# Designing a minibinder against peptide deformylase

The target is peptide deformylase from the Parcubacteria group, possibly a single domain of it: MKKILQKENSILRKVAQEVPIKEIGSAKIKKIIKEMTEALANEPEGVALAAPQIGYGLRLFIVAKHKLSQEENPLAGGEFLIFINPKILKTSQKKVFLKEGCLSLTGIYKEIWRKEKALIEAYDENGKKFRRGASGLLAEIIQHEVDHLNGILFIDKK

The starting binder has 86 residues: MFSDVSLSGMSAEELLAELERFDRALAAMPDSDEEKIEANARFFDFMVAIDDVEDPAERRAVARALERIARKYGGRLPVHFEYREQ

The predicted pose of the binder on its target:
């Protein structure tokens, strides 16, 4: 099982690379996703994980479905939402002030402003493109995890 | 095919009427990835438009209509929408 890297690790400050479209659904990418799901499942407080947090400089993050509200419909099935090559297309003007933590910043919490709603576009684990509108916790997760893919940590936010 | 009429500044009554049109478009939607992608984008426009409805009871009514649509078309319209009571 892969260790979750802490804030000092330089990979967390790099811009992650896109997964080539032809490689989505490959054994290589499926293995990385499996390692991510195992690492996240081993963390009782964890809600989501970006690939750089376990040492892969790829634009990929996952979300534990059971940590989200009952109103959410699963996109890809299984226990996790999978977002490959994600892009935030739109956000609400409305913001919320939220207390955030991160598995890579153990014991550190900070209240920050996030957009209350976000529309994300990504590929699922089978290479299928999708869009998903989110509010609440998932909207926060989307912004947090896309920041990870850009080398941005929540402690950078005001 | 989904309407691209701007929802910005619409009243609750106007939004509910647009939601009825959206429901009909979803019922007629072919089972294709492109249509699902556009449907999710339009659904998001409604999610944001709710923020402009000032009256709490009216805002709640629009939000519930959105929730009903999300449940009705859930397999083709996967969204994460949380209505929070004010």
């Amino acid at each position: 099982m892969k260790k979750i890297l802490q804030k000092e690790n330089s990979i967390l400050r790099k811009v992650a690379q896109e997964v080539p479209i032809k490689e989505i659904g490959s054994a290589k990418i499926k293995k990385i996703i499996k390692e991510m799901t195992e690492a996240l499942a081993n963390e009782p407080e964890g809600v989501a994980l970006a690939a750089p947090q376990i040492g892969y400089g790829l634009r990929l993050f996952i979300v534990a479905k059971h940590k989200l509200s009952q109103e959410e419909n699963p996109l890809a099935g299984g226990e996790f939402l999978i977002f490959i090559n994600p892009k935030i297309l739109k956000t609400s003007q409305k913001k919320v002030f939220l207390k955030e933590g991160c598995l890579s910043l153990t014991g550190i919490y900070k209240e920050i402003w996030r957009k209350e709603k976000a529309l994300i576009e990504a590929y699922d684990e089978n290479g299928k493109k999708f869009r998903r509108g989110a509010s609440g916790l998932l909207a926060e997760i989307i912004q947090h995890e896309v920041d990870h893919l850009n080398g941005i940590l929540f402690i950078d936010k005001k | 095919m989904f309407s691209d009429v701007s929802l910005s500044g619409m009243s609750a009554e106007e939004l509910l009427a647009e939601l009825e049109r959206f429901d009909r478009a979803l019922a007629a939607m072919p089972d294709s990835d492109e249509e699902k992608i556009e449907a999710n984008a339009r659904f998001f426009d409604f999610m944001v438009a709710i923020d402009d409805v000032e009256d709490p009871a009216e805002r709640r009514a629009v939000a519930r209509a959105l929730e009903r649509i999300a449940r009705k078309y859930g397999g083709r319209l996967p969204v994460h929408f949380e209505y929070r009571e004010q």

The site is a lysine- and arginine-rich surface of strands and loops, mainly target K90 to K94, E116 to L119 and K128 to L138. The binder's second helix lies across it, while binder H80, on a strand, pairs backbone to backbone with target G133 and S135.

All structures here are computer models, and every effect on binding is predicted from them rather than measured. Each round mutates the incumbent, the best design so far, and is judged against it.

## The contact face of helix 2

In round 1, binder V48W ranks far lower than the starting design. Valine rests against target S92, whereas the tryptophan variant cannot be placed on the target with confidence. The indole is probably too bulky for the space beside this loop, and valine stays.

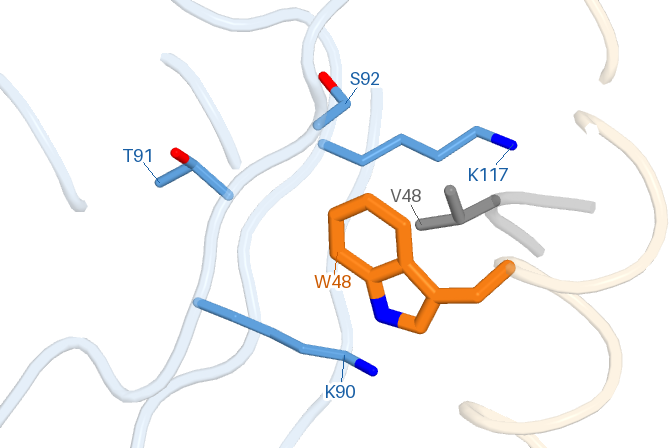
Binder V48W near target K90, T91, S92 and K117, with the old side chain gray, the new one orange and target residues blue. Throughout, dashed lines are the polar contacts of just the one model drawn; some don't hold up in repeat predictions, and the text doesn't count them.

Round 2 tries I37Q, and computed binding is essentially unchanged. Like isoleucine, glutamine lies against target K129, F130 and R131, and it adds a hydrogen bond to the K129 backbone. A neutral polar group seems tolerated here, but the incumbent keeps I37.

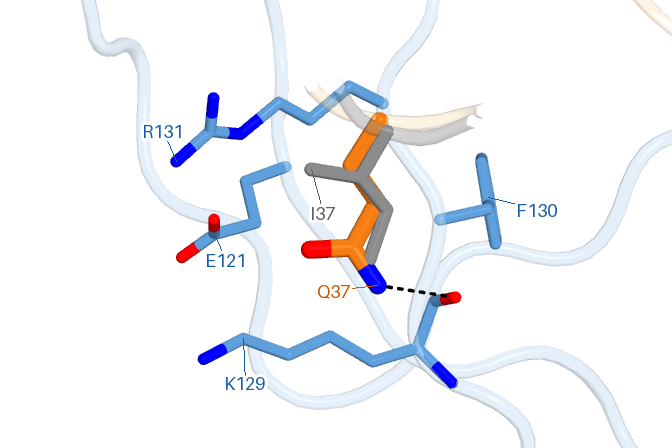
Binder I37Q beside target E121, K129, F130 and R131.

Round 3 combines M47Q and E67Y, with a strongly negative predicted effect. Methionine covers target K117, G133 and A134, while glutamine only grazes K117. Binder position 67, on helix 3, has no lasting target contact in either form. The binder shifts: F44 trades target T91 for G133, D51 leaves target K94, and H80 loses its backbone bond to target G133. Losing methionine's nonpolar packing is the likelier cause, though the mutations are not separated. Neither is kept.

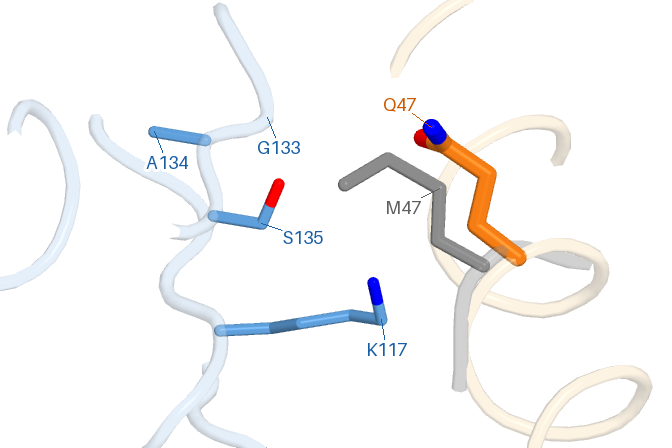
Binder M47Q with target K117, G133, A134 and S135.

## The strand and its neighboring loop

With A70R and E82H in round 4, computed binding goes down. Binder position 70, on helix 3, makes no stable contact before or after. In the loop, histidine retains glutamate's backbone hydrogen bond to target S135 and also meets target E71. These contacts do not explain the decline, and both mutations are dropped.

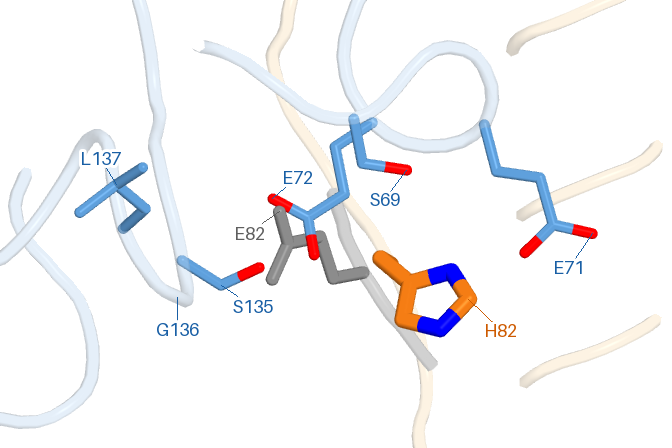
Binder E82H near target E71, S135, G136 and L137.

Round 5 introduces P78K, which gives a better predicted binder and becomes the incumbent. The proline, on the binder's strand, brushes target R131 and R132; lysine brushes these and G133. Binder F44 also gains contact with target G133. Since proline lacks a backbone NH and restricts strand geometry, its removal may matter more than these light contacts.

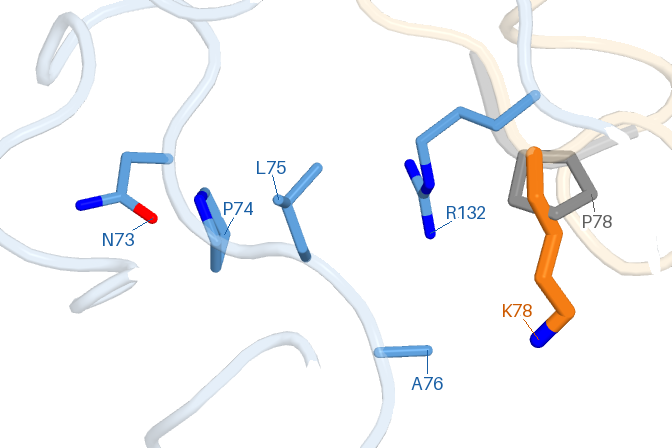
Binder P78K with target N73, P74, L75, A76 and R132.

## Helix 2 and the loop at position 82

F44Y, in round 6, is a far poorer predicted binder and is discarded. The phenylalanine, midway along helix 2, nestles among target K90, T91, K117, A118, L119 and G133. With tyrosine, no reliable bound arrangement emerges. The added hydroxyl presumably finds too little room, or no polar partner, in this pocket.

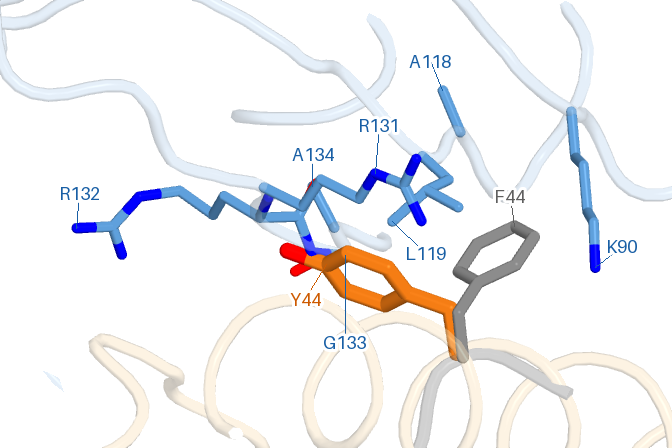
Binder F44Y, laid onto the earlier design's pose, among target K90, A118, L119 and G133.

Round 7 pairs N40Q with E82D, and computed binding falls sharply. Binder position 40 still leans on target R131, and position 82 keeps its backbone hydrogen bond to target S135. Binder M47 gains a backbone hydrogen bond to target K117, while binder F44 loses target G133. Such small differences leave the size of the drop unexplained, and neither mutation can be blamed alone. The incumbent stands.

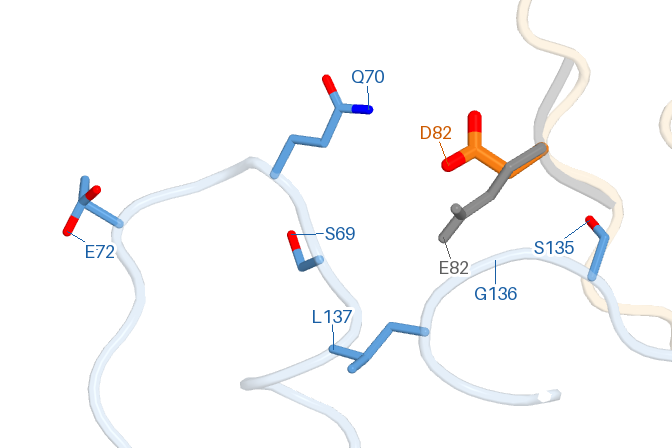
Binder E82D near target S69, S135, G136 and L137.

For K36E with I37L in round 8, the predicted effect is positive, and both join P78K in the incumbent. Binder K36 puts a positive charge near target K128; glutamate replaces that repulsion with a salt bridge. Leucine preserves isoleucine's contacts with target K129, F130 and R131 and adds a backbone hydrogen bond to R131. Elsewhere, hydrogen bonds form from binder M47 to target K117 and from binder E82 to the target L137 backbone, while one between binder H80 and target S135 disappears. The charge reversal is an attractive explanation, but its share is not isolated.

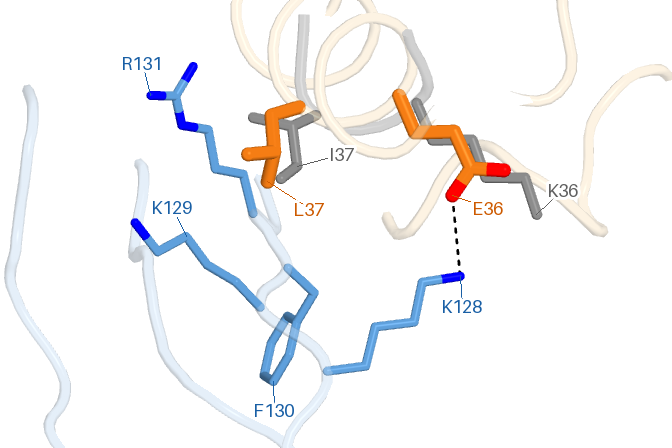
Binder K36E and I37L against target K128, K129, F130 and R131.

## Helix 2 on the target's strands, with helix 3 nearby

The F44L variant of round 9 ranks lower and is set aside. Leucine still reaches target K90, A118, L119 and G133, but not T91 or K117. Binder M47 and V48 pick up target S135 and K117 respectively, and binder E82 loses its bond to target L137. Taken with the tyrosine result, this suggests a pocket closely matched to phenylalanine, which leucine underfills.

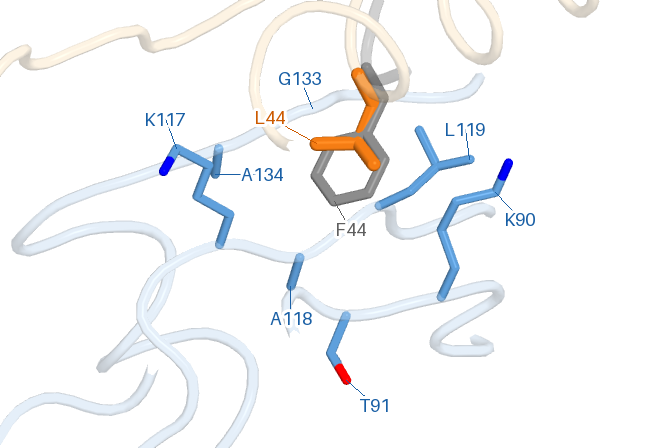
Binder F44L among target K90, T91, K117, A118, L119 and G133.

Round 10 makes A41T and E67L, with a neutral predicted effect, so neither is adopted. Alanine only skims target K90, L119 and R131, whereas threonine presses on L119 and hydrogen-bonds to R131. Binder position 67 remains without a steady partner. The hydrogen bonds from binder L37 to target R131 and from binder E82 to target L137 are lost, perhaps offsetting the gains.

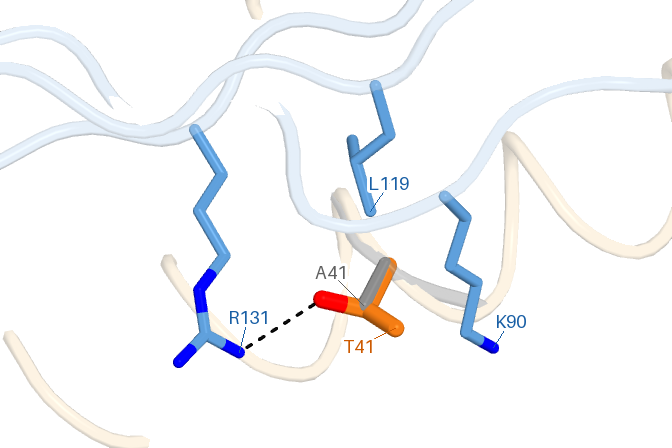
Binder A41T, from the double mutant, with target K90, L119 and R131.

A41T alone, in round 11, also ranks level with the incumbent. Threonine makes the same contacts with target L119 and R131, and the same bonds vanish elsewhere. A new hydrogen bond evidently need not improve the interface as a whole. Alanine remains.

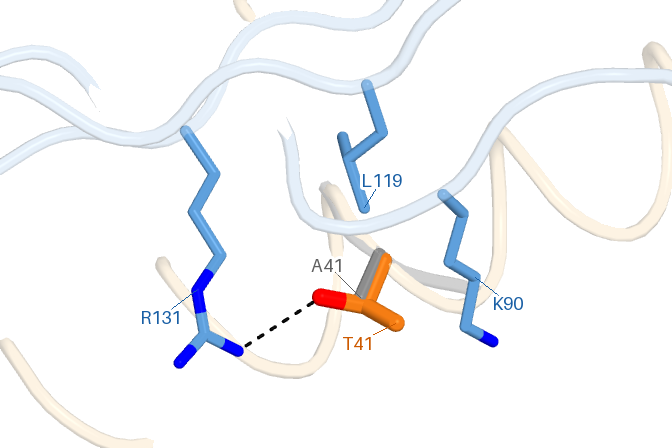
Binder A41T beside target K90, L119 and R131.

Round 12 tests L37E, and computed binding goes down. Glutamate still touches target K129 and R131, but gives up leucine's contact with F130 and its backbone bond to R131, and sits near the target's negatively charged E121. The bonds from binder M47 to target K117 and from binder E82 to target L137 also go. Since neutral glutamine is tolerated here in round 2, charge is a likelier problem than polarity. Leucine is retained.

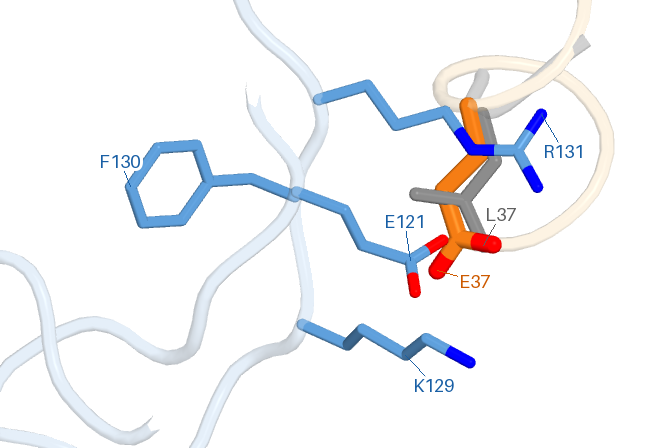
Binder L37E with target E121, K129, F130 and R131.

In round 13, E67L by itself leaves the ranking about where it is. Neither side chain engages the target steadily from helix 3, and the bond from binder E82 to target L137 is lost at no evident cost. The mutation is not carried forward.

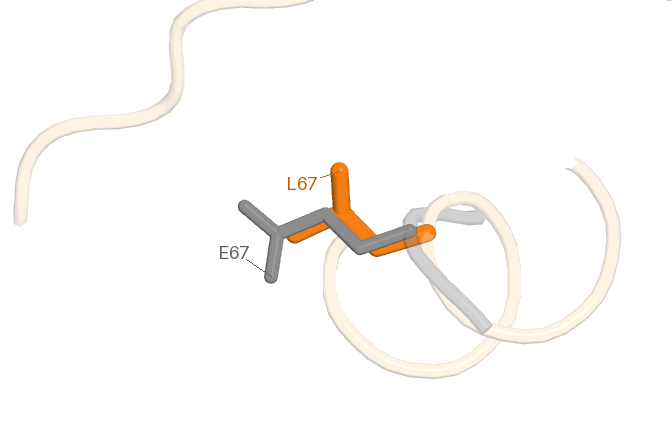
Binder E67L, with no target residue close enough to be drawn.

D45N and M47Y together make a poorer predicted binder in round 14. Asparagine reduces aspartate's salt bridge with target K90 to a hydrogen bond. Tyrosine stays against target K117 but lacks methionine's backbone bond to it, as well as the contacts with target G133 and A134. Binder F81 newly meets target S135. Weaker charge pairing, a worse fit or both could be responsible, and the pair is rejected.

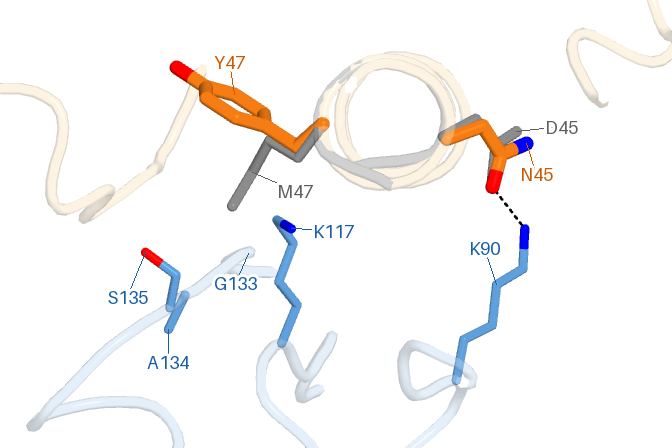
Binder D45N and M47Y near target K90, K117, G133, A134 and S135.

Round 15 joins D33E to A41T, and computed binding holds about steady. In the incumbent, binder D33 scarcely reaches target K128; the longer glutamate hydrogen-bonds to the target K129 backbone. Threonine again engages target L119 and R131, while binder L37 and M47 lose their backbone bonds to target R131 and K117. Gains and losses appear to cancel, and the incumbent is unchanged.

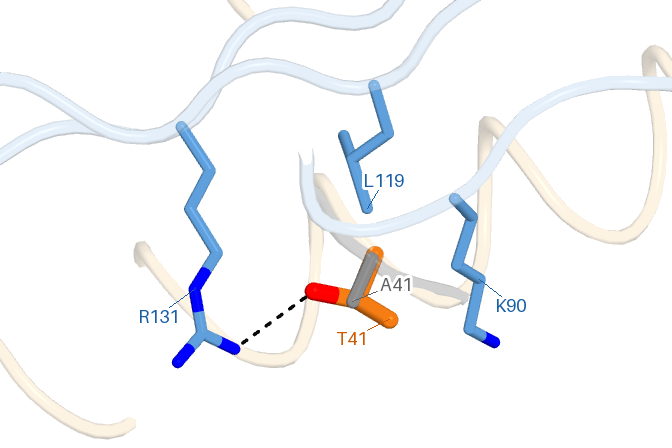
Binder A41T shown with target K90, L119 and R131.

## The interface as a whole

The best design carries K36E, I37L and P78K, ranks far higher than the start, and has a confidently predicted interface: MFSDVSLSGMSAEELLAELERFDRALAAMPDSDEEELEANARFFDFMVAIDDVEDPAERRAVARALERIARKYGGRLKVHFEYREQ

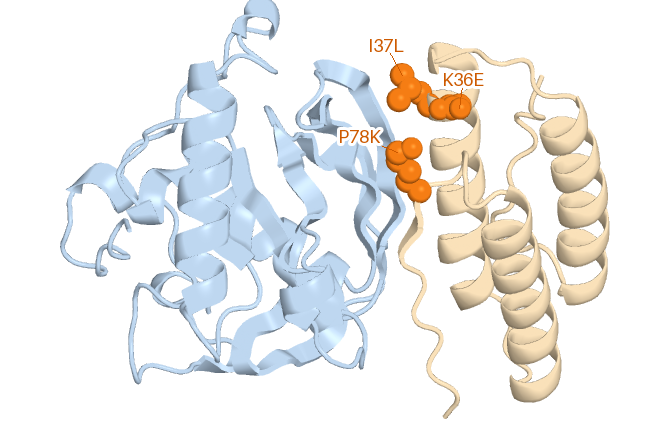
The final complex, with the target pale blue, the binder pale orange and the side chains changed by K36E, I37L and P78K as orange spheres.

The predictions favor a closely fitted nonpolar center on binder helix 2. Position 44 does best as phenylalanine, in the pocket around target K117, A118 and L119; leucine is poorer and tyrosine far poorer. Position 48 suits compact valine over tryptophan. Methionine appears preferable at 47, although its replacements come only in pairs.

Around that center, the favored design sets acidic side chains against target lysines: binder E36 with K128, D45 with K90 and D51 with K117. Charge has to match locally, however. Binder position 37 lies near target E121 and is best kept uncharged, with enough length to cover target K129 to R131.

Along the binder's strand, the predictions favor backbone pairing and lysine over proline at 78. In the final model, binder K78 pairs with target G133 and lies against F130 and R132, despite the like charge of target K128 nearby. Binder H80 pairs with target G133 and S135 and contacts L68, A134 and L138. Binder N40, on target R131, and binder E82, along target S135 to L137, are safest left alone, as the paired mutations that alter them rank lower. D33E, A41T and E67L bring no predicted gain in the variants tried.